# Substitutions in a minibinder for a gamma carbonic anhydrase family protein

The target is a gamma carbonic anhydrase family protein from Spirochaetota.

Target sequence: MSKEYLANIHKTPNTEKAAYISPHAVIRGAVTLGQDVSVWHGAVLRGDMAPIEVGARSNIQDGAVLHVAENMPCIVGEEVTIGHGAIVHACTVGNRCLVGMGAIVLNGTVVGDECIIGAGTVIPGGKNIPPRSMVLGNPGKVTRAITDEEAIHLREQAYTYIALARETAIEERKGSL

Starting binder sequence: DDDDDDERDTRELLALLREFKRYAEEGDEDDRAELRRLFRQILKLGSRMEKNGNKEVPALWDYLLDILSRSSFFFFFDH

Structure prediction before any mutation:
């Protein structure tokens, strides 16, 4: 293990800009969360072998896992929805994407902006997914371009999650959760 | 001409945001469909303005988020 690897496991995550972090989430190591990011119940972000970066206004839903590999960070763009139980591993996800619930995106893959990765899809490592792609299956295949209405829907989801995150944070301060 | 287009777009987006705010603050559950329609219109226009380099858009997004954060009724767009 490199000294840089070992240094990452001792870093305090940079999470002060987040709108909400569940008390049941696990965030460890070299993790940076952008403005109004939310991290939900049971999510795990472990930035040990390399950093994790999550862009502004993105949401990491219940039970999702972001992890890395040696020299392979996990980079998530802005306004990204990482669905329940999804695994985003040592890869790059562009802006305004949806990674559907239970989907798996593997090492070295680069997902372009405004993509939809369908629920349960498995994208093998080392793939380059063009912007505006709908990706389905195992192994994941680009099946079509997404529509303008779908792209607007992705933004609708991201902004709705910010409002939900801010309200959840308020309710937790009241002791309701 | 480009400046005139930017000013027109900014006025249009502000008008939509003011209408959205009014529904969010004064409306009820029966207004939910109209509220969602306005929200999507705001996102469509704002996204186009961003692509065109309109410098007012970041402040207008902040205004949208303020409205959404103060609303007490449910938005059921998707899960």
């Amino acid at each position: 293990m490199s000294k840089e690897y070992l240094a990452n496991i001792h870093k305090t995550p940079n999470t002060e800009k987040a709108a909400y972090i569940s008390p049941h989430a696990v965030i460890r190591g070299a993790v940076t969360l952008g403005q109004d990011v939310s991290v939900w119940h049971g999510a795990v972000l472990r930035g040990d072998m390399a950093p994790i970066e999550v862009g502004a206004r993105s949401n990491i839903q219940d039970g999702a896992v972001l992890h890395v590999a040696e020299n392979m960070p996990c980079i998530v763009g802005e306004e990204v929805t990482i669905g329940h139980g999804a695994i985003v591993h040592a890869c790059t996800v562009g802006n305004r994407c949806l990674v559907g619930m239970g989907a798996i995106v593997l090492n070295g893959t680069v997902v372009g902006d405004e993509c939809i990765i369908g629920a349960g899809t498995v994208i093998p490592g080392g793939k380059n997914i063009p912007p505006r792609s709908m990706v389905l299956g195992n192994p994941g295949k680009v099946t079509r371009a997404i529509t303008d209405e779908e792209a607007i829907h992705l933004r609708e989801q991201a902004y709705t999650y910010i409002a939900l995150a801010r309200e959840t944070a308020i309710e937790e301060r009241k002791g309701s959760l | 001409d480009d400046d005139d287009d930017d000013e027109r777009d900014t006025r249009e987006l502000l008008a939509l945001l003011r209408e959205f705010k009014r529904y969010a603050e004064e409306g009820d559950e029966d207004d939910r469909a109209e509220l969602r329609r306005l929200f999507r219109q705001i996102l469509k226009l704002g996204s186009r303005m961003e692509k065109n380099g309109n410098k007012e858009v970041p402040a207008l997004w902040d205004y949208l988020l303020d409205i959404l954060s103060r609303s007490s009724f449910f938005f059921f767009f998707d899960h």

All structures and binding outcomes here are computed predictions, not measurements.

## Round 1: Glu50→Asp, Leu68→Val

What happens when the starting binder's Glu50 and Leu68 are both shortened?

Result: Predicted binding is greatly reduced. Originally, Glu50 in helix 2 forms a salt bridge with target Arg155, and Leu68 in helix 3 rests against target Tyr159. Shorter side chains may not reach these partners, but the variant cannot be placed reliably, and neither substitution can be singled out.

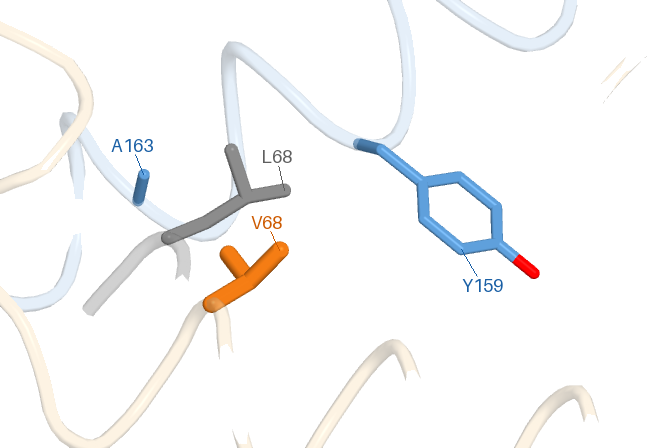
Binder Leu68→Val near target Tyr159 and Ala163, with the old side chain gray, the new one orange and target residues blue. Only one of the repeated predictions is pictured each time, with dashes for its possible hydrogen bonds; a bond that most other predictions lack is treated as absent in the text.

## Round 2: Glu50→Tyr

How does tyrosine fare at binder position 50?

Result: It is strongly disfavored by the calculation. No dependable binding arrangement emerges. Tyrosine is bulky and neutral, so loss of the salt bridge to target Arg155 is a likely cause.

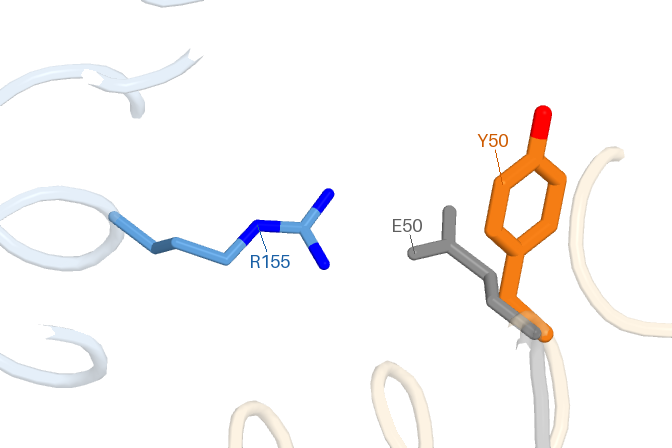
Binder Glu50→Tyr, laid onto the earlier design's pose, beside target Arg155.

## Round 3: Phe39→Arg, Phe77→Lys

What follows when two binder phenylalanines become positively charged residues?

Result: Computed binding goes down sharply. Phe39 in helix 2 lies against target Glu156 and Tyr159, while the loop residue Phe77 only grazes Glu156. Losing the Phe39 ring seems the likelier cost, although the substitutions come together and the variant's placement is uncertain.

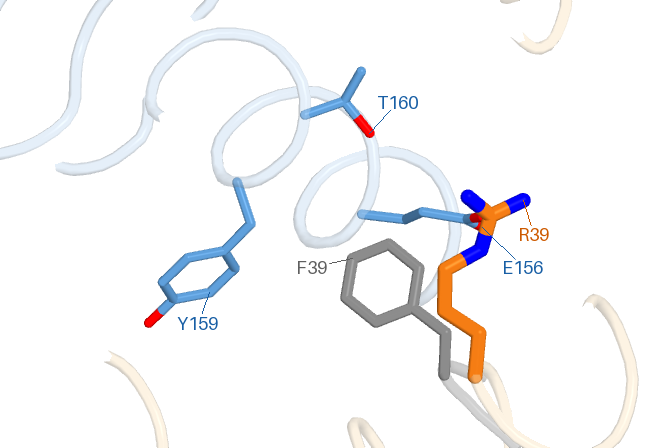
Binder Phe39→Arg with target Glu156, Tyr159 and Thr160.

## Round 4: Arg40→Asp, Ser47→Leu, Leu65→Ile

How does the binder respond to a reversed charge, a lost hydroxyl and a reshaped nonpolar side chain?

Result: It becomes a far poorer predicted binder. Arg40 pairs with target Glu149 and Glu156, which aspartate would probably repel. Leucine cannot reproduce Ser47's hydrogen bond to target Arg155, and isoleucine may disturb Leu65's fit against target Tyr159 and Ile162. Without a trustworthy model of the complex, all three remain suspects.

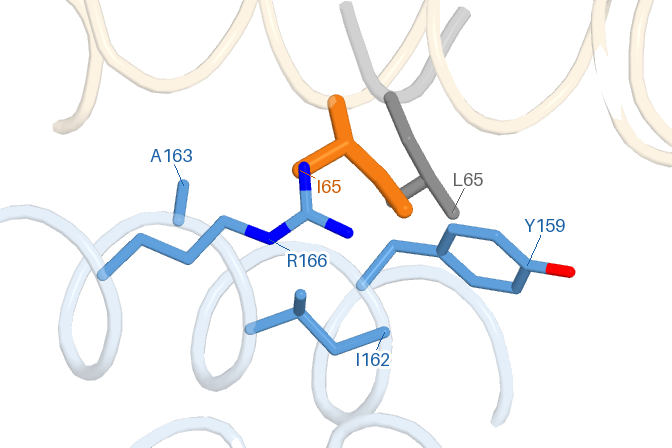
Binder Leu65→Ile among target Tyr159, Ile162, Ala163 and Arg166.

## Round 5: Leu35→Ile, Arg40→His

What do isoleucine at 35 and histidine at 40 do in the binder's helix 2?

Result: Predicted binding is improved, and this variant replaces the start as the running best. His40 hydrogen-bonds to target Glu149 and Glu156, where arginine made salt bridges, and also touches target Ile152. That compact fit may outweigh two losses: binder Arg36's salt bridge to target Glu156 and binder Phe39's contact with target Tyr159. Position 35 has no steady target contact either way, though an indirect contribution is possible.

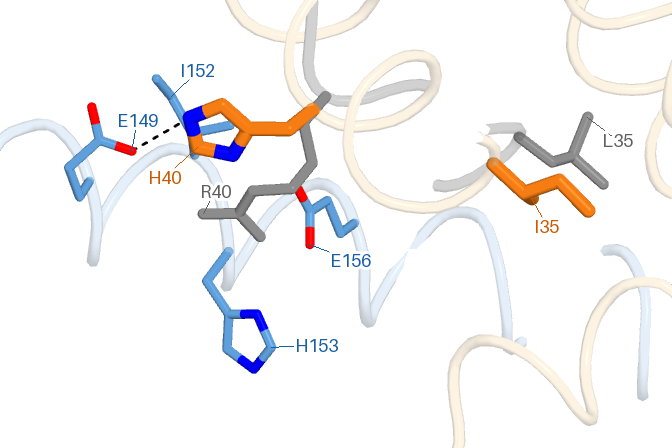
Binder Arg40→His and Leu35→Ile with target Glu149, Ile152, His153 and Glu156.

## Round 6: Glu50→Lys

What does reversing the charge at binder position 50 do?

Result: It is predicted to weaken binding greatly. Lysine would face target Arg155 with a like charge in place of a salt bridge. Repulsion is an inference, since the variant has no reliable docked position.

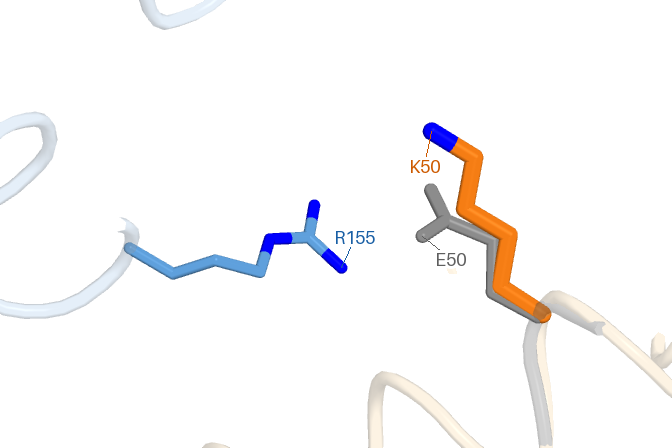
Binder Glu50→Lys, superimposed on the earlier design's pose, near target Arg155.

## Round 7: Leu68→Met

How does methionine compare with leucine at position 68 in the binder's helix 3?

Result: Computed binding goes up, and Met68 joins the running best. Leucine contacts target Tyr159, whereas methionine meets target Ala163, which binder Phe74 now touches too. The longer, unbranched chain may be better able to reach the surface around this small alanine.

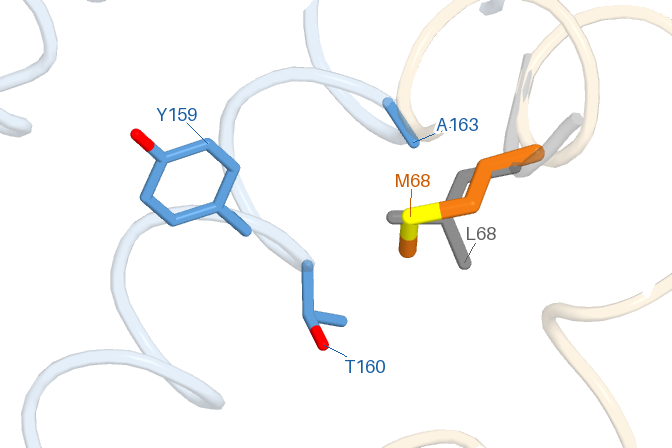
Binder Leu68→Met with target Tyr159, Thr160 and Ala163.

## Round 8: His40→Trp, Leu43→Val, Trp61→Met

What comes of enlarging binder residue 40 while shrinking residues 43 and 61?

Result: The combination is disfavored by the calculation. Trp40 still touches target Ile152 and Glu156 but lacks histidine's hydrogen bonds, and binder Lys44 loses its salt bridge to target Glu149. Val43 trades target Tyr159 for Ile152 and Arg155, while Met61 keeps the contact with Tyr159. The lost polar interactions plausibly explain the decline, though no substitution is isolated.

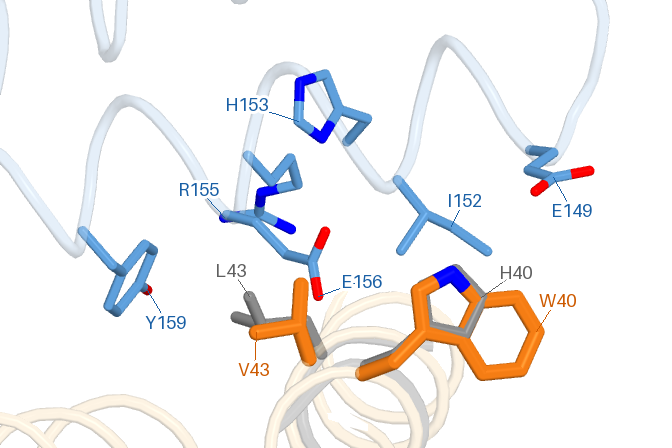
Binder His40→Trp and Leu43→Val with target Glu149, Ile152, His153, Arg155, Glu156 and Tyr159.

## Round 9: Ser47→Asn

What happens when binder Ser47 becomes a larger polar residue?

Result: Predicted binding is much reduced. Asn47 preserves the hydrogen bond to target Arg155, but other contacts shift. Binder Lys44 loses target Glu149 and binder Phe74 leaves target Ala163, while binder Leu43 and Leu64 gain contacts with target Arg155 and Tyr159, respectively. The extra bulk may reseat the binder, though the contacts do not clearly explain so large a drop.

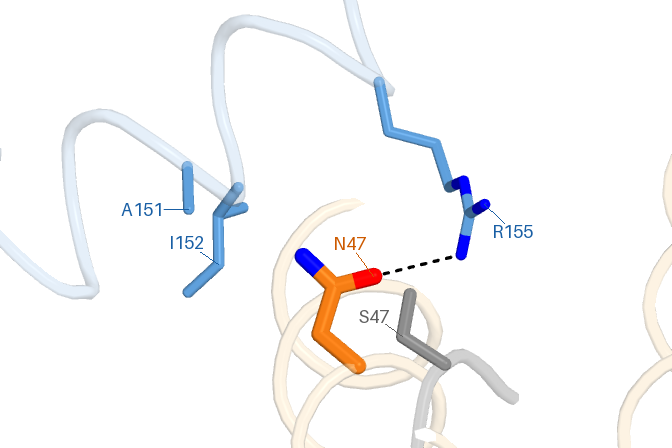
Binder Ser47→Asn beside target Ala151, Ile152 and Arg155.

## Round 10: Gly46→Ala, Pro58→Arg, Trp61→Leu

How does the binder fare with alanine at 46 in helix 2, plus arginine at 58 and leucine at 61 in helix 3?

Result: It is a better predicted binder, and all three substitutions carry forward. Unlike proline, Arg58 engages the target, forming a salt bridge with Glu79, hydrogen-bonding to Tyr159 and leaning on Arg57, despite the nearby positive charges of target Arg57 and Arg155. Leu61 stays against target Tyr159, binder Phe39 regains that ring, and binder Leu43 adds target Arg155. Ala46 makes no lasting target contact but may steady its helix. The individual contributions cannot be separated here.

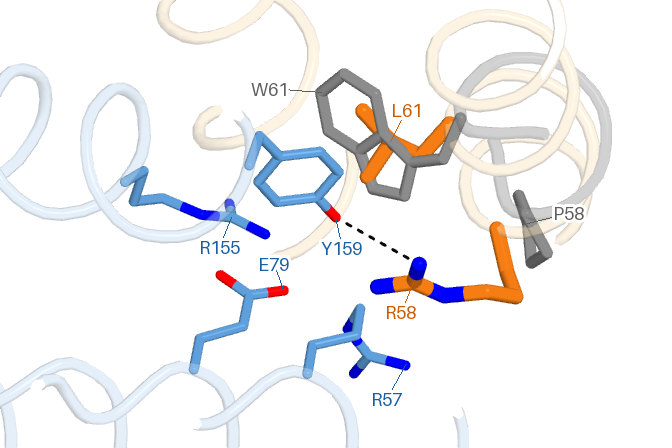
Binder Pro58→Arg and Trp61→Leu with target Arg57, Glu79, Arg155 and Tyr159.

## Round 11: Phe74→Tyr

What is the effect of adding a hydroxyl to Phe74 in the binder's helix 4?

Result: Predicted binding is essentially unchanged, so the running best keeps phenylalanine. At this stage Phe74 only brushes target Glu167, and Tyr74 finds no consistent partner, suggesting that neither ring contributes much.

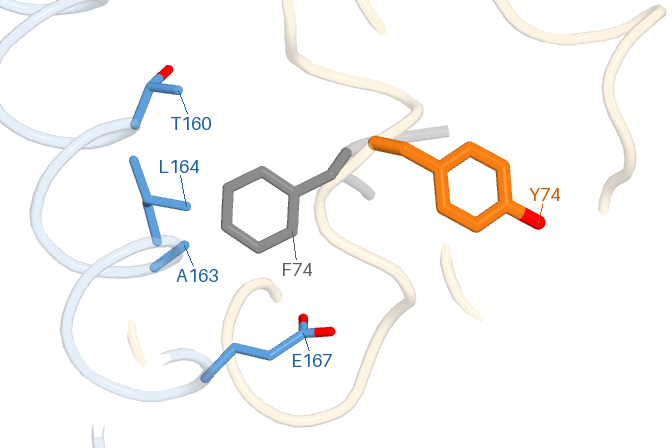
Binder Phe74→Tyr near target Thr160, Ala163, Leu164 and Glu167.

## Round 12: Ser47→Asn, Ser72→Asn, Phe74→Leu

What happens when two binder serines become asparagines and Phe74 becomes leucine?

Result: Computed binding stays about level, and the running best stands. Leu74 settles against target Ala163 and Leu164, Asn47 retains the hydrogen bond to target Arg155, and residue 72 still has no stable target contact. Binder Leu43 loses target Tyr159. Given round 9, a gain at 74 may be offsetting a cost at 47.

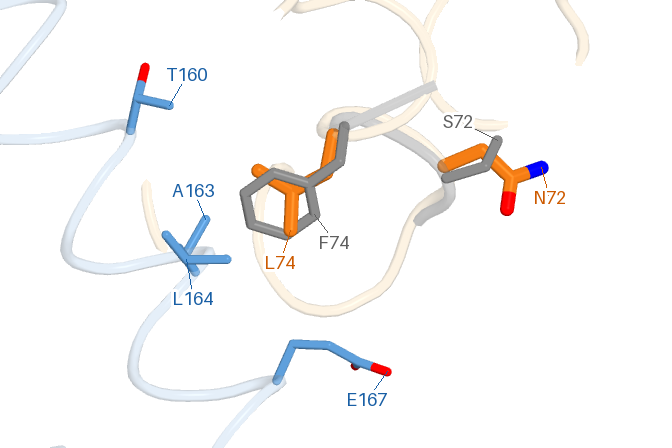
Binder Phe74→Leu and Ser72→Asn with target Thr160, Ala163, Leu164 and Glu167.

## Round 13: Phe74→Leu, Phe77→Val, His79→Val

How do aliphatic side chains compare with three rings near the binder's C terminus?

Result: They are predicted to strengthen binding, and all three enter the running best. Leu74 nestles against target Ala163, Leu164 and Glu167. At two previously unengaged loop positions, Val77 skims target Thr160 and Val79 meets target Tyr161 and Leu164. Fuller coverage of this largely nonpolar patch probably helps, with credit going to the set.

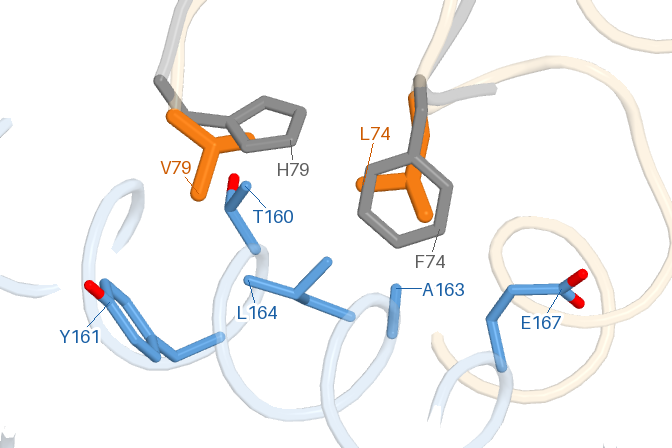
Binder Phe74→Leu and His79→Val with target Thr160, Tyr161, Ala163, Leu164 and Glu167.

## Round 14: Phe39→Leu, Leu43→Val, Glu50→Asp

What follows from trimming three side chains along the binder's helix 2?

Result: Computed binding goes down steeply. Residues 39 and 43 both lose target Tyr159, although Val43 picks up target Ile152. Farther away, binder Leu74 parts from target Ala163 and binder Val79 from target Leu164. Asp50 keeps the salt bridge to target Arg155, so poorer packing may matter more here than charge.

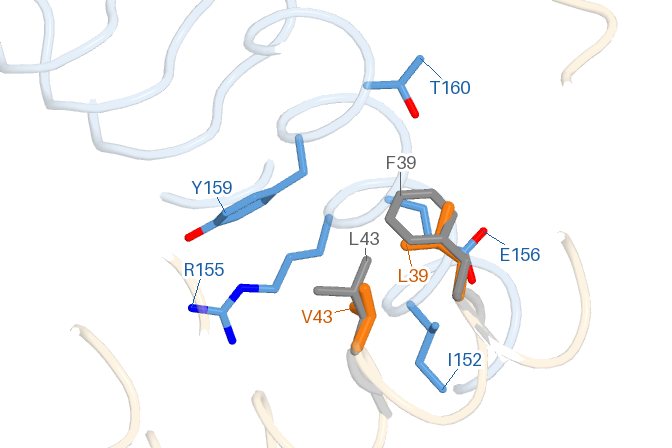
Binder Leu43→Val and Phe39→Leu with target Ile152, Arg155, Glu156, Tyr159 and Thr160.

## Round 15: Arg58→Asp

How does a negative charge fare at binder position 58?

Result: The variant is a much poorer predicted binder. Aspartate might seem suited to target Arg57 and Arg155, yet it makes no persistent target contact, giving up arginine's links to target Glu79 and Tyr159. Reach appears to matter alongside charge.

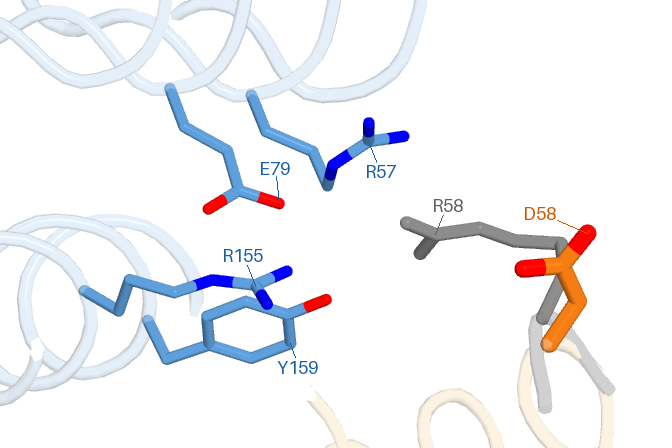
Binder Arg58→Asp with target Arg57, Glu79, Arg155 and Tyr159.

## Round 16: Ser69→Tyr

What does tyrosine do in place of Ser69 in the binder's helix 3?

Result: Predicted binding is reduced. Serine hydrogen-bonds to target Arg166, whereas tyrosine lies against target Arg166 and Ile170 without that bond. The added surface apparently fails to repay the loss.

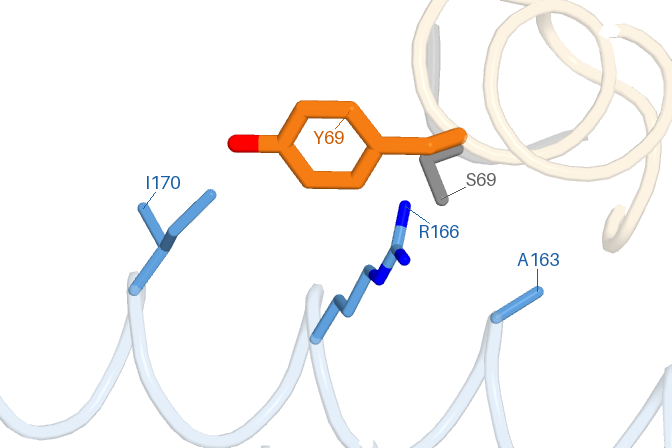
Binder Ser69→Tyr near target Ala163, Arg166 and Ile170.

## Round 17: Glu50→Thr

How does threonine compare with glutamate at binder position 50?

Result: The calculation strongly disfavors it. Short, neutral threonine cannot form the salt bridge to target Arg155, which may be why the prediction settles on no convincing complex.

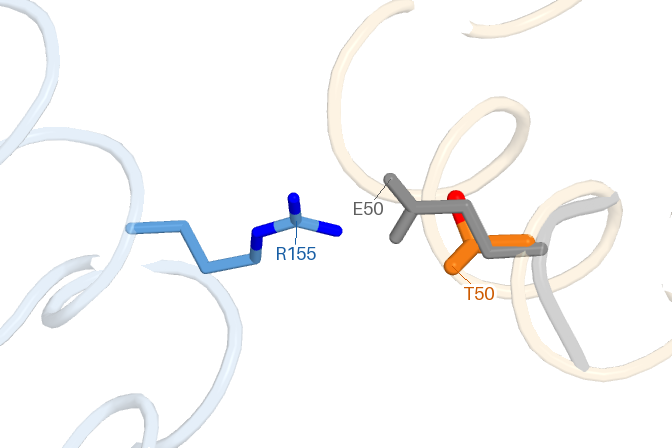
Binder Glu50→Thr, overlaid on the earlier design's pose, beside target Arg155.

## The final design

The overall best comes from round 13 and is a far better predicted binder than the start, with a confidently modelled interface. It carries Leu35→Ile, Arg40→His, Gly46→Ala, Pro58→Arg, Trp61→Leu, Leu68→Met, Phe74→Leu, Phe77→Val and His79→Val.

Final binder sequence: DDDDDDERDTRELLALLREFKRYAEEGDEDDRAEIRRLFHQILKLASRMEKNGNKEVRALLDYLLDIMSRSSFLFFVDV

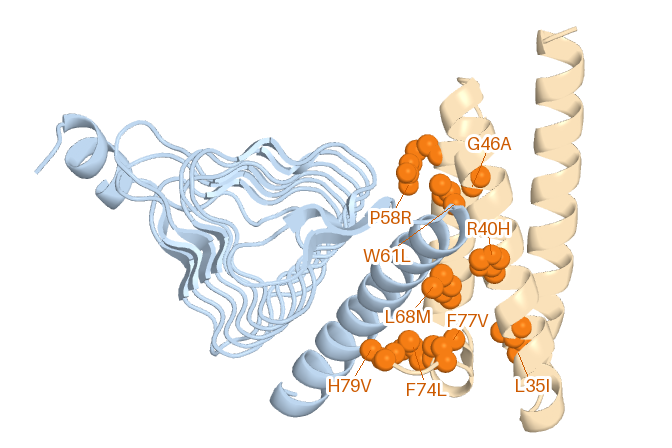
The whole final complex, with the target pale blue, the binder pale orange and side chains that differ from the start as orange spheres.

## What this target wants from a binder

The predictions favor a binder that follows the target helix from Glu149 to Glu167 and surrounds its Tyr159 with sizeable nonpolar side chains: binder Phe39, Leu43, Leu61, Leu65 and Met68. Aliphatic residues at binder positions 74 and 79 extend that cover to target Tyr161, Ala163 and Leu164.

Around this core, they favor polar partners of suitable length. Binder Glu50 and the small Ser47 hold target Arg155, binder His40 hydrogen-bonds to target Glu149 and Glu156, and binder Lys44 pairs with Glu149. The binder's long Arg58 reaches target Glu79 and Tyr159, while its Ser69 hydrogen-bonds to target Arg166.

On the binder, the predictions argue against neutral or positive residues at 50, aspartate at 58, tyrosine at 69 and asparagine at 47 on its own. They also disfavor combinations that shrink 39 and 43 or put aspartate or tryptophan at 40, although those substitutions are never tested alone.